# A nanobody against a ketosteroid isomerase from Niastella yeongjuensis

The nanobody covers a surface of this ketosteroid isomerase made of a glycine-rich loop, a mostly hydrophobic stretch of strands, an acidic helix residue and the end of the chain. The structures, and the effects judged at their interfaces, are all computed rather than measured.

Target sequence: MLKNQALIKLAYVAFNARNIDAILEVMHPEVKWPMAWGGGYANGHDEVRDYWEKQWKELDPHVTPVGFRERENGTLEVEVAQLVKDLAGNILFDGKVFHVYVINDGLLQRMEIEQ

Starting nanobody: QVQLVESGGGLVQAGDSLRLSCAASGRTNYIWYLGWFRQAPGKERERVASIRLLGDTTDYADSVKGRFTISRDNAKRTLYLQMNTLKPEDTAVYYCAASEFSGVQYWGQGTQVTVSS

In silico complex, binder last:
Amino acid sequence: MLKNQALIKLAYVAFNARNIDAILEVMHPEVKWPMAWGGGYANGHDEVRDYWEKQWKELDPHVTPVGFRERENGTLEVEVAQLVKDLAGNILFDGKVFHVYVINDGLLQRMEIEQ
Amino acid sequence: QVQLVESGGGLVQAGDSLRLSCAASGRTNYIWYLGWFRQAPGKERERVASIRLLGDTTDYADSVKGRFTISRDNAKRTLYLQMNTLKPEDTAVYYCAASEFSGVQYWGQGTQVTVSS
Repeated sequence: MLKNQALIKLAYVAFNARNIDAILEVMHPEVKWPMAWGGGYANGHDEVRDYWEKQWKELDPHVTPVGFRERENGTLEVEVAQLVKDLAGNILFDGKVFHVYVINDGLLQRMEIEQ
Repeated sequence: QVQLVESGGGLVQAGDSLRLSCAASGRTNYIWYLGWFRQAPGKERERVASIRLLGDTTDYADSVKGRFTISRDNAKRTLYLQMNTLKPEDTAVYYCAASEFSGVQYWGQGTQVTVSS
């Protein structure tokens, strides 16, 4: 539990800093990460890198974990305060969502975004 | 919540045209991505066509470029897929999808398109 929370907090700090290499260090090589466009997953480190590099050309997202809960199925639910701006600074989304993680071998392997 | 309802699927002959519609309802003001996806038996779901609303940018899978056209009508909250020159390999269940800026995604129930040779 606490090791997994620390892992996720590290990933969010790195994401907000746009430090892709640091994020990928905590991701499983076979990670499945949901894409905000395309209705599917970025699979593996190369696709995740490509996805975020494209996203950050249009959007300025910021994610803050505000709560953690282990679900009955063993996944880790993170309540996230999320702020998404365009590159001009206009707010496009400001609200809460849930990130639900599957963690294997001490690495983030899969995430789902829920409302 | 956003609800998506597809319509317009059916059985057609190779070379025919078909137009799919996707009606959106509910809270749509955070939607920035709309797309059509398809899944053939025994295959993974694949993106067919999409619109990103910030730049009104469209994108198509290579297999449908020049044959399919994605469009939308904001007043009717409806997404369309015009499918021309249909081929048997276009046979699939077609899904409408929408994504919020938050990354939350919504899917329709799907509509079957069957193209006979």

Numbering runs sequentially along each chain and follows no antibody scheme. On the target, the loop spans Met35 to Gly39, the helix supplies Glu58, the strands include Leu59, Gln82, Val84, Leu92 and Phe93, and the chain ends at Gln115. Every change is made in the binder, and each candidate is compared with the working design, the best one up to that point.

## 1. Tyr33 to Trp and Leu54 to Ile

Tyr33 to Trp with Leu54 to Ile is predicted to be a wash. In CDR1, Tyr33 lies against the target's Trp37 and Gly38, and the larger indole keeps only the Trp37 contact. In CDR2, Leu54 grazes the target's Glu58, Leu59 and Leu92, while Ile reaches just Leu92. The lost contacts appear to matter little, and neither change is kept.

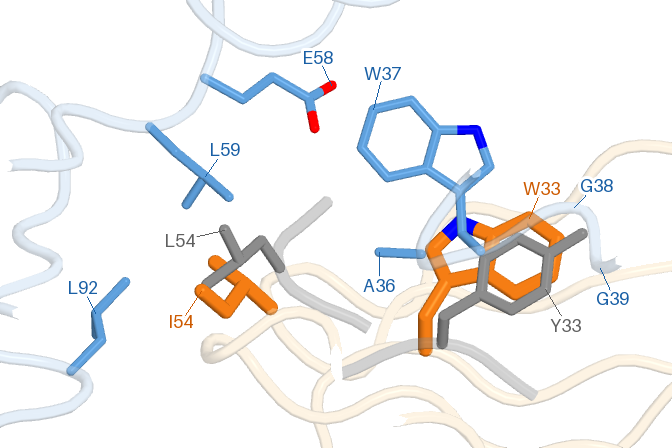
Tyr33 to Trp and Leu54 to Ile with target Trp37, Gly38, Glu58, Leu59 and Leu92, showing old side chains in gray, new ones in orange and target residues in blue. Here and below, any dashes link polar atoms that lie close in one sampled model; the description keeps to bonds found in a majority of the models.

## 2. Arg52 to Thr

The binder with Arg52 to Thr is expected to bind less avidly than the working design. Arg52, in CDR2, forms a salt bridge with the target's Glu58. Thr is short and uncharged, and the candidate cannot be placed reliably on the target. The ion pair plausibly helps anchor the binder, and Arg52 stays.

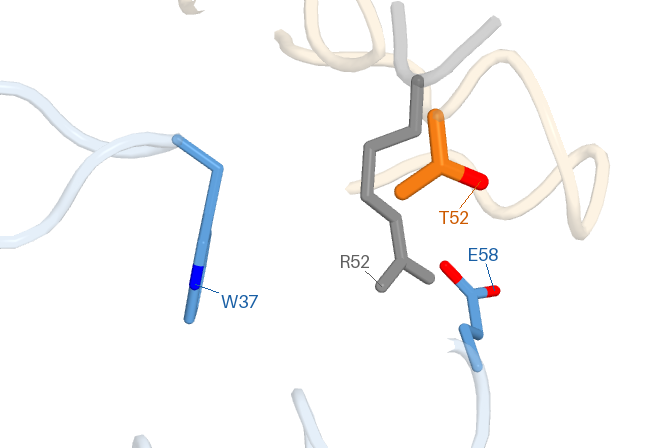
Arg52 to Thr, with target Trp37 and Glu58.

## 3. Ile31 to Leu and Gln105 to Glu

In silico, Ile31 to Leu with Gln105 to Glu should leave affinity about where it is. CDR1 position 31 makes no lasting contact with either side chain. In CDR3, Gln105 hydrogen bonds to the backbone of target Met35, whereas Glu rests on Ala36 and bonds to the backbone of Trp37 and Gly39.

In the binder's framework, Trp107 picks up target Gly38 and Phe37 loses target Gly39. One grip on the loop seems to be traded for a comparable one, and the pair is not adopted.

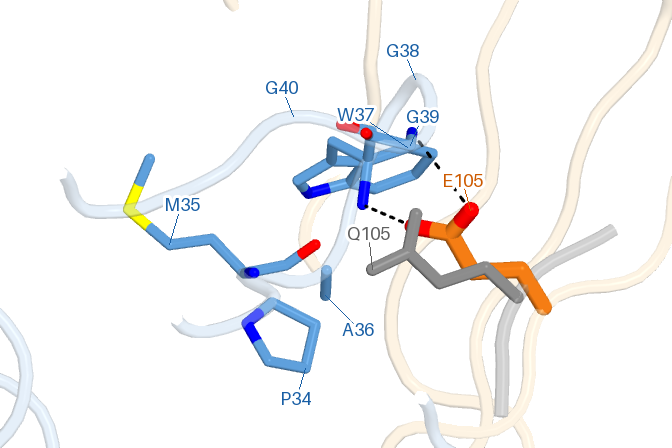
Gln105 to Glu beside the target loop from Pro34 to Gly40.

## 4. Tyr30 to Arg and Ser102 to Gly

With Tyr30 to Arg and Ser102 to Gly, the modelled complex seems much more loosely bound. Tyr30 in CDR1 and Ser102 in CDR3 both sit against the target's Phe93, and the Ser102 backbone hydrogen bonds to target Gln82. The candidate has no dependable binding orientation. Arg puts a charge by a hydrophobic patch and Gly makes the loop more flexible, so either could be responsible. Both are dropped.

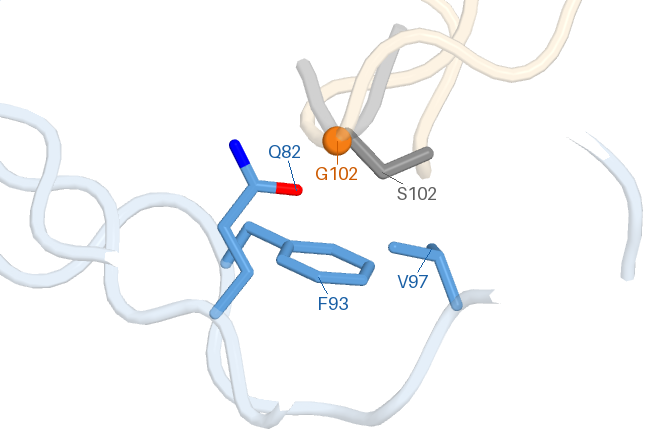
Ser102 to Gly, with target Gln82, Phe93 and Val97.

## 5. Arg27 to Asn

Arg27 to Asn is predicted to impair binding. This CDR1 arginine only brushes the target's Gln115, yet with Asn the prediction settles on no clear arrangement. So light a contact does not explain the result, and Arg27 is retained.

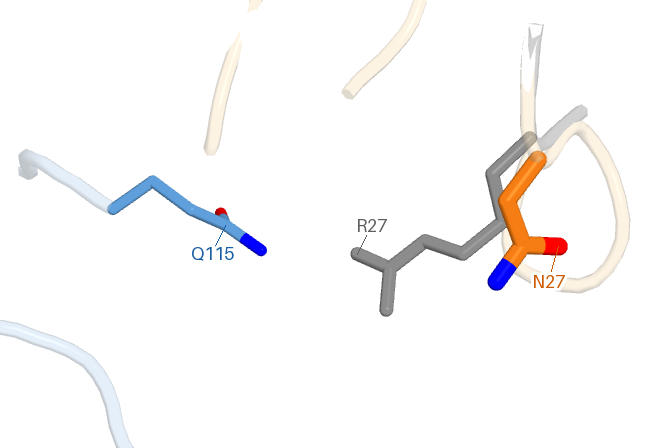
Arg27 to Asn, with target Gln115.

## 6. Tyr33 to Asn and Leu54 to Asn

The binder with Tyr33 to Asn and Leu54 to Asn is expected to bind about as avidly as the working design. Asn33 still meets the target's Trp37 but not Gly38, Asn54 gives up the leucine's faint contacts, and binder Phe37 gains target Gly40. Small polar residues are tolerated at both sites, suggesting that neither original side chain carries much of the interface. The working design is unchanged.

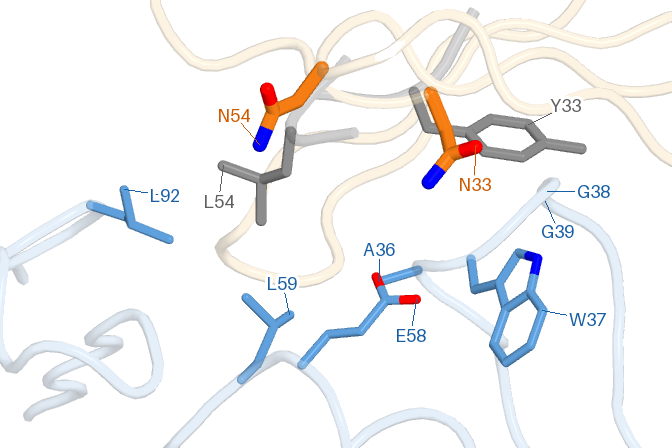
Tyr33 to Asn and Leu54 to Asn, with target Trp37, Gly38, Glu58, Leu59 and Leu92.

## 7. Ser102 to Leu and Gly103 to Ser

In silico, Ser102 to Leu with Gly103 to Ser should lower affinity sharply. Ser102 lies by the target's Gln82 and Phe93, and Gly103 skims its Ala36 and Ile113. With both enlarged, the binder cannot be positioned with any certainty. This part of CDR3 may have little spare room, though the two effects cannot be separated. Neither change is kept.

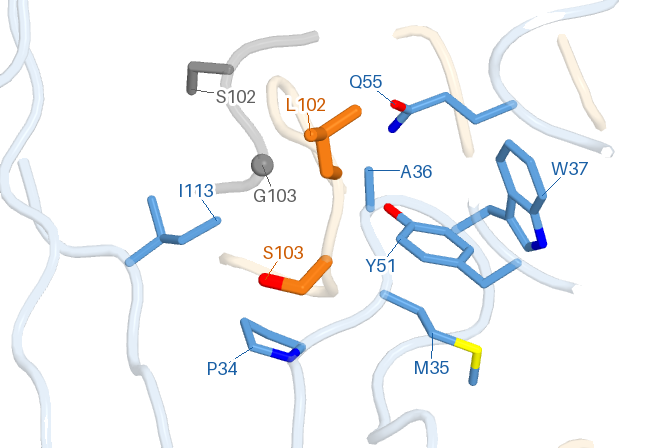
Ser102 to Leu and Gly103 to Ser laid onto the earlier design's pose, with target Met35, Ala36, Trp37, Tyr51, Gln55 and Ile113.

## 8. Gly55 to Asp

With Gly55 to Asp, the modelled complex seems more tightly bound. Neither Gly nor Asp at this CDR2 position makes a persistent contact with the target, so the contacts offer no explanation. An indirect effect on the shape of CDR2, which also carries Arg52, is one possibility. Asp55 joins the working design.

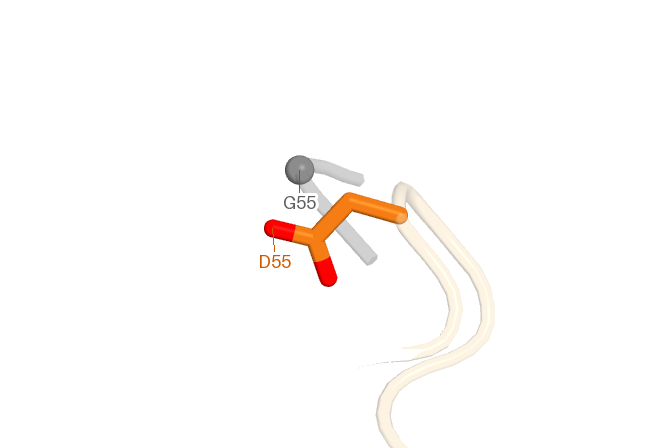
Gly55 to Asp, with no target residue close enough to be drawn.

## 9. Arg52 to Glu

Arg52 to Glu is predicted to be a severe impairment. It replaces the positive partner of the target's Glu58 with a second carboxylate, and no credible complex emerges. Repulsion on top of the lost salt bridge would explain why the setback is larger than with Thr. The change is discarded.

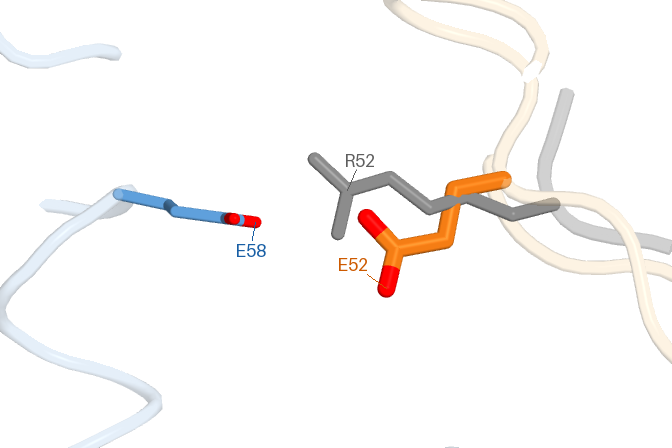
Arg52 to Glu, with target Glu58.

## 10. Arg27 to Asn alongside Asp55

The binder with Arg27 to Asn, now in the Asp55 background, is expected to bind far less avidly than the working design. Arg27 here lightly touches the target's Phe93 and Gln115. Asn holds neither, although binder Trp32 gains a contact with target Ala36.

These small shifts hardly account for the loss. Arg might contribute through longer-range attraction to this acidic target, or by shaping CDR1, and it stays.

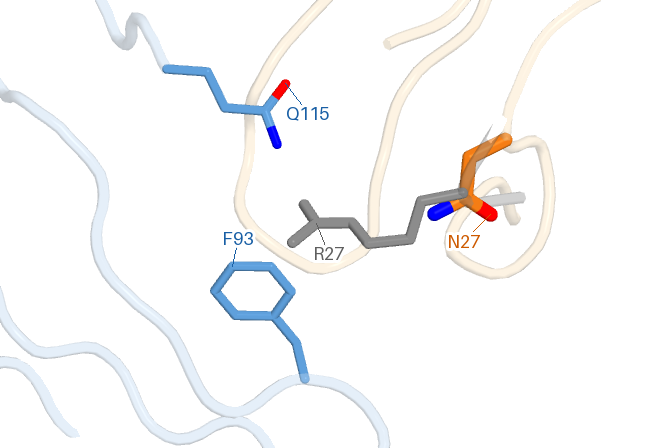
Arg27 to Asn, with target Phe93 and Gln115.

## 11. Gly103 to Leu

In silico, Gly103 to Leu should lower affinity greatly. Gly103 passes close to the target's Ala36 and Ile113, and the Leu candidate has no trustworthy placement. This single change shows that position 103 is sensitive in its own right. A side chain may crowd the target, or the loop may need a backbone shape that favors glycine. Gly103 remains.

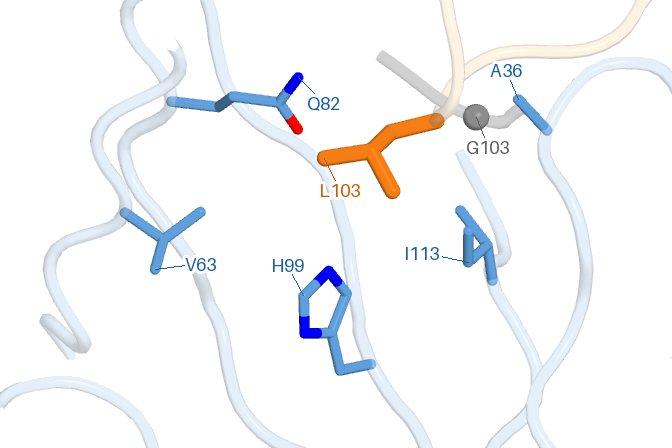
Gly103 to Leu, with target Ala36, Val63, Gln82, His99 and Ile113.

## 12. Trp32 to Thr and Ser102 to Leu

With Trp32 to Thr and Ser102 to Leu, the modelled complex seems far more loosely bound. Trp32, in CDR1, spans the target's Trp37 and Leu59, while Ser102 meets its Gln82 and Phe93. The candidate's position on the target is unresolved. Thr offers much less hydrophobic surface and Leu may be too bulky. Leu102 has now appeared in two large setbacks, but never alone, and the pair is set aside.

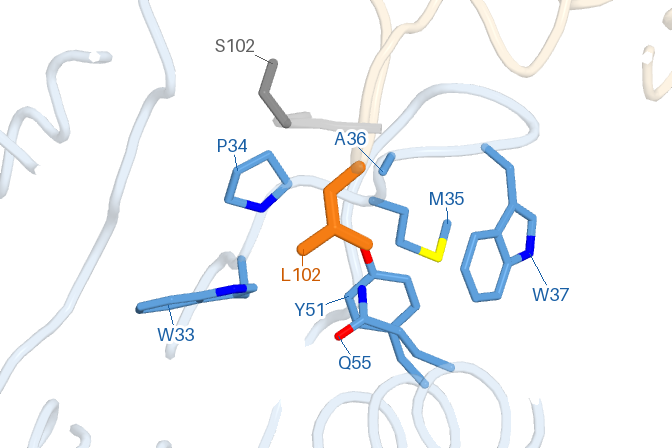
Ser102 to Leu laid onto the earlier design's pose, with target Trp33 to Trp37, Tyr51 and Gln55.

## 13. Tyr33 to Arg and Tyr106 to Gly

Tyr33 to Arg with Tyr106 to Gly is predicted to impair binding badly. Arg33 keeps the tyrosine's contact with the target's Trp37. In CDR3, Tyr106 both leans on and hydrogen bonds to target Gln115, and Gly does neither.

The binder's Phe37, Ser50 and Ala97 gain target Trp37, while its Trp32 loses target Trp37 and Leu59, and its Phe37 loses target Gly39. Since position 33 accepts Trp and Asn, removing Tyr106 is the likelier cause, though the new charge could also contribute. Neither change goes forward.

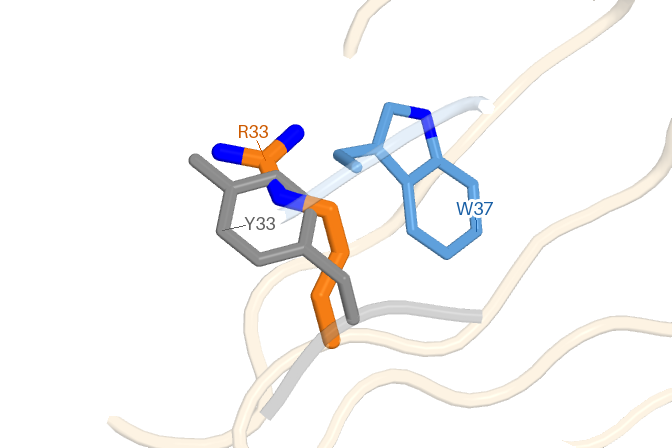
Tyr33 to Arg, with target Trp37.

## 14. Arg27 to Asp and Tyr30 to Pro

The binder with Arg27 to Asp and Tyr30 to Pro is expected to bind much less avidly than the working design. Arg27 grazes the target's Phe93 and Gln115, and Tyr30 covers its Leu92 and Phe93. The prediction finds no convincing fit for the candidate. Asp reverses a charge, and Pro removes an aromatic ring while constraining CDR1. Either could do the damage, and both are dropped.

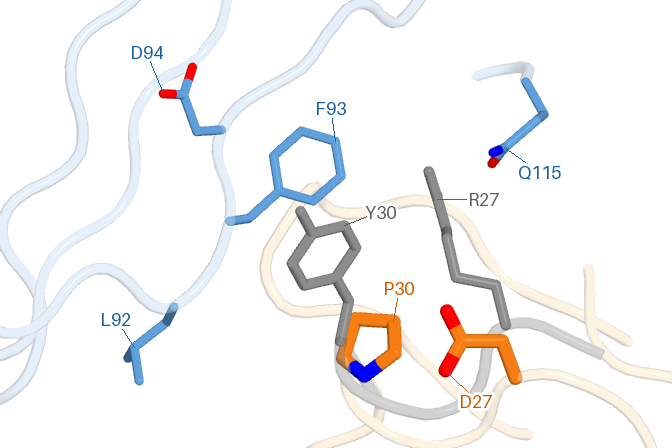
Arg27 to Asp and Tyr30 to Pro, with target Leu92, Phe93, Asp94 and Gln115.

## 15. Arg27 to Tyr and Arg52 to Tyr

In silico, Arg27 to Tyr with Arg52 to Tyr should lower affinity steeply. Arg27 has only glancing contacts with the target's Phe93 and Gln115, but Arg52 supplies the salt bridge to its Glu58, which a neutral ring cannot form. The complex is again too uncertain to read. The result agrees with the single changes at both positions, and the arginines stay.

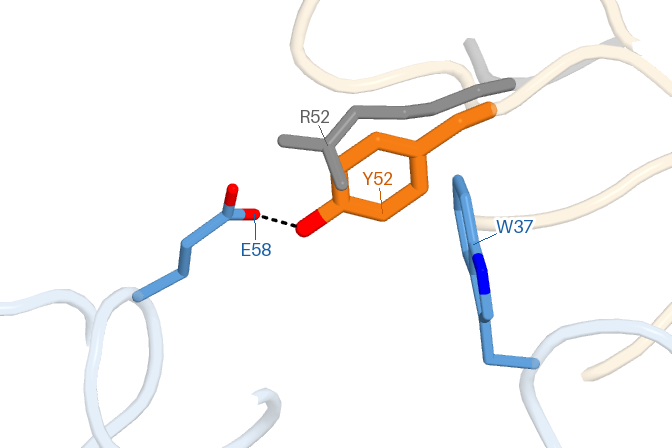
Arg52 to Tyr, with target Trp37 and Glu58.

## 16. Tyr33 to Ala

With Tyr33 to Ala, the modelled complex seems about as tightly bound. Even a methyl group still touches the target's Trp37. Binder Trp32 gains target Ala36 and loses Leu59, and binder Phe37 loses target Gly39. The tyrosine ring appears dispensable, but removing it brings no advantage, so Ala is not adopted.

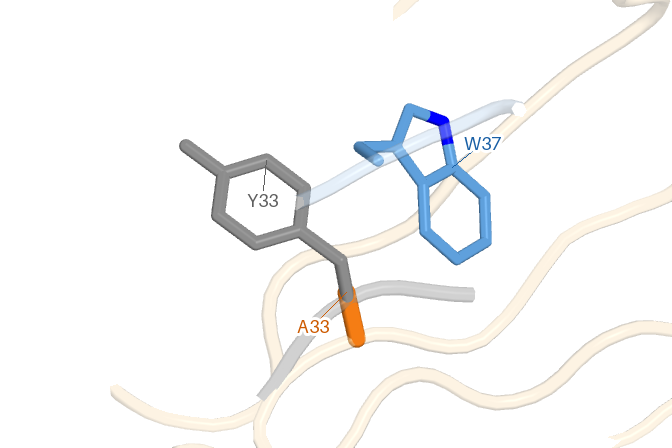
Tyr33 to Ala, with target Trp37.

## 17. Trp32 to Met and Tyr33 to Phe

Trp32 to Met with Tyr33 to Phe is predicted to be a large improvement. Trp32 lies on the target's Trp37 and Leu59, whereas the slimmer Met settles against Ala36. Phe33 keeps the Trp37 contact without the hydroxyl. The binder's Phe37, Ser50 and Ala97 now also meet target Trp37, while binder Phe37 loses target Gly39 and Ser102 loses its backbone hydrogen bond to target Gln82.

A flexible, hydrophobic Met may let the target's tryptophan nestle further into the binder. The same three contacts appear in candidate 13, however, so they are not sufficient by themselves. Neither change is tried alone, so the credit belongs to the pair, and both are kept.

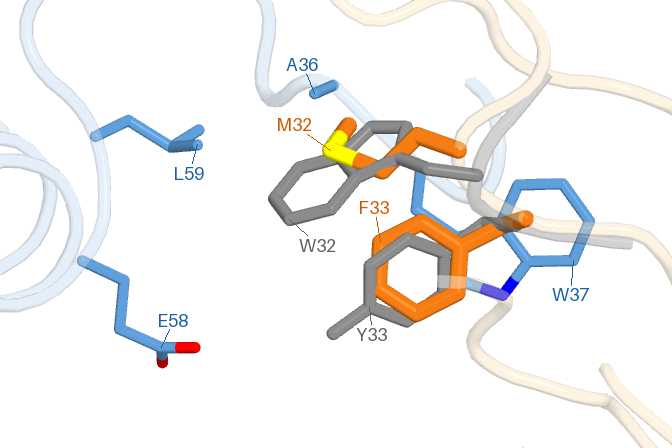
Trp32 to Met and Tyr33 to Phe, with target Ala36, Trp37, Glu58 and Leu59.

## The resulting design

Candidate 17 is the best overall, carrying Trp32 to Met, Tyr33 to Phe and Gly55 to Asp. It is predicted to bind far better than the starting nanobody, and its interface is modelled with confidence.

Final sequence: QVQLVESGGGLVQAGDSLRLSCAASGRTNYIMFLGWFRQAPGKERERVASIRLLDDTTDYADSVKGRFTISRDNAKRTLYLQMNTLKPEDTAVYYCAASEFSGVQYWGQGTQVTVSS

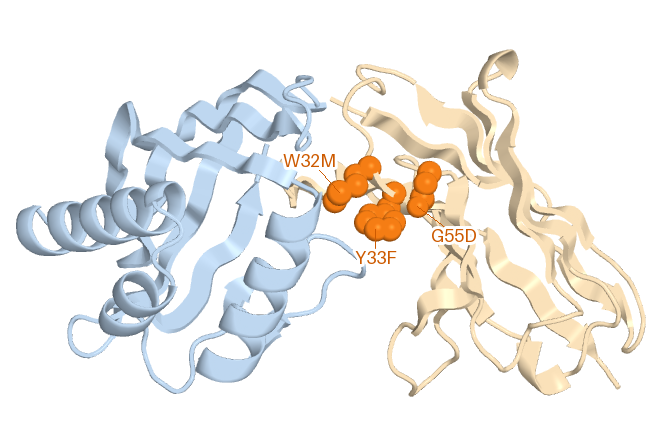
The whole final complex, with the target in pale blue, the binder in pale orange and the side chains that differ from the start as orange spheres.

## What this target wants from a binder

The predictions favor a binder that surrounds the target's Trp37, here with Phe33, Phe37, Ser50, Ala97, Ser99 and Gln105, while Met32 rests on target Ala36. Polar side chains suit the same loop's backbone, to which binder Ser99 and Gln105 hydrogen bond. Positions 31, 33 and 54 appear forgiving, and Asp is preferred to Gly at 55 despite making no steady contact.

On the strands, the models favor hydrophobic cover. Binder Phe101, which is never varied, lies on target Leu59, Val84 and Leu92. Binder Tyr30 covers target Leu92 and Phe93 and bonds to the Asp94 backbone. They also favor Arg52 opposite target Glu58, Tyr106 against target Gln115, and Arg27, for reasons its contacts leave unclear.

The changes most clearly disfavored are removing either arginine, putting an acid at 52 and adding bulk at Gly103. Replacing Tyr30, Ser102 or Tyr106 also looks risky, although that evidence comes only from paired changes.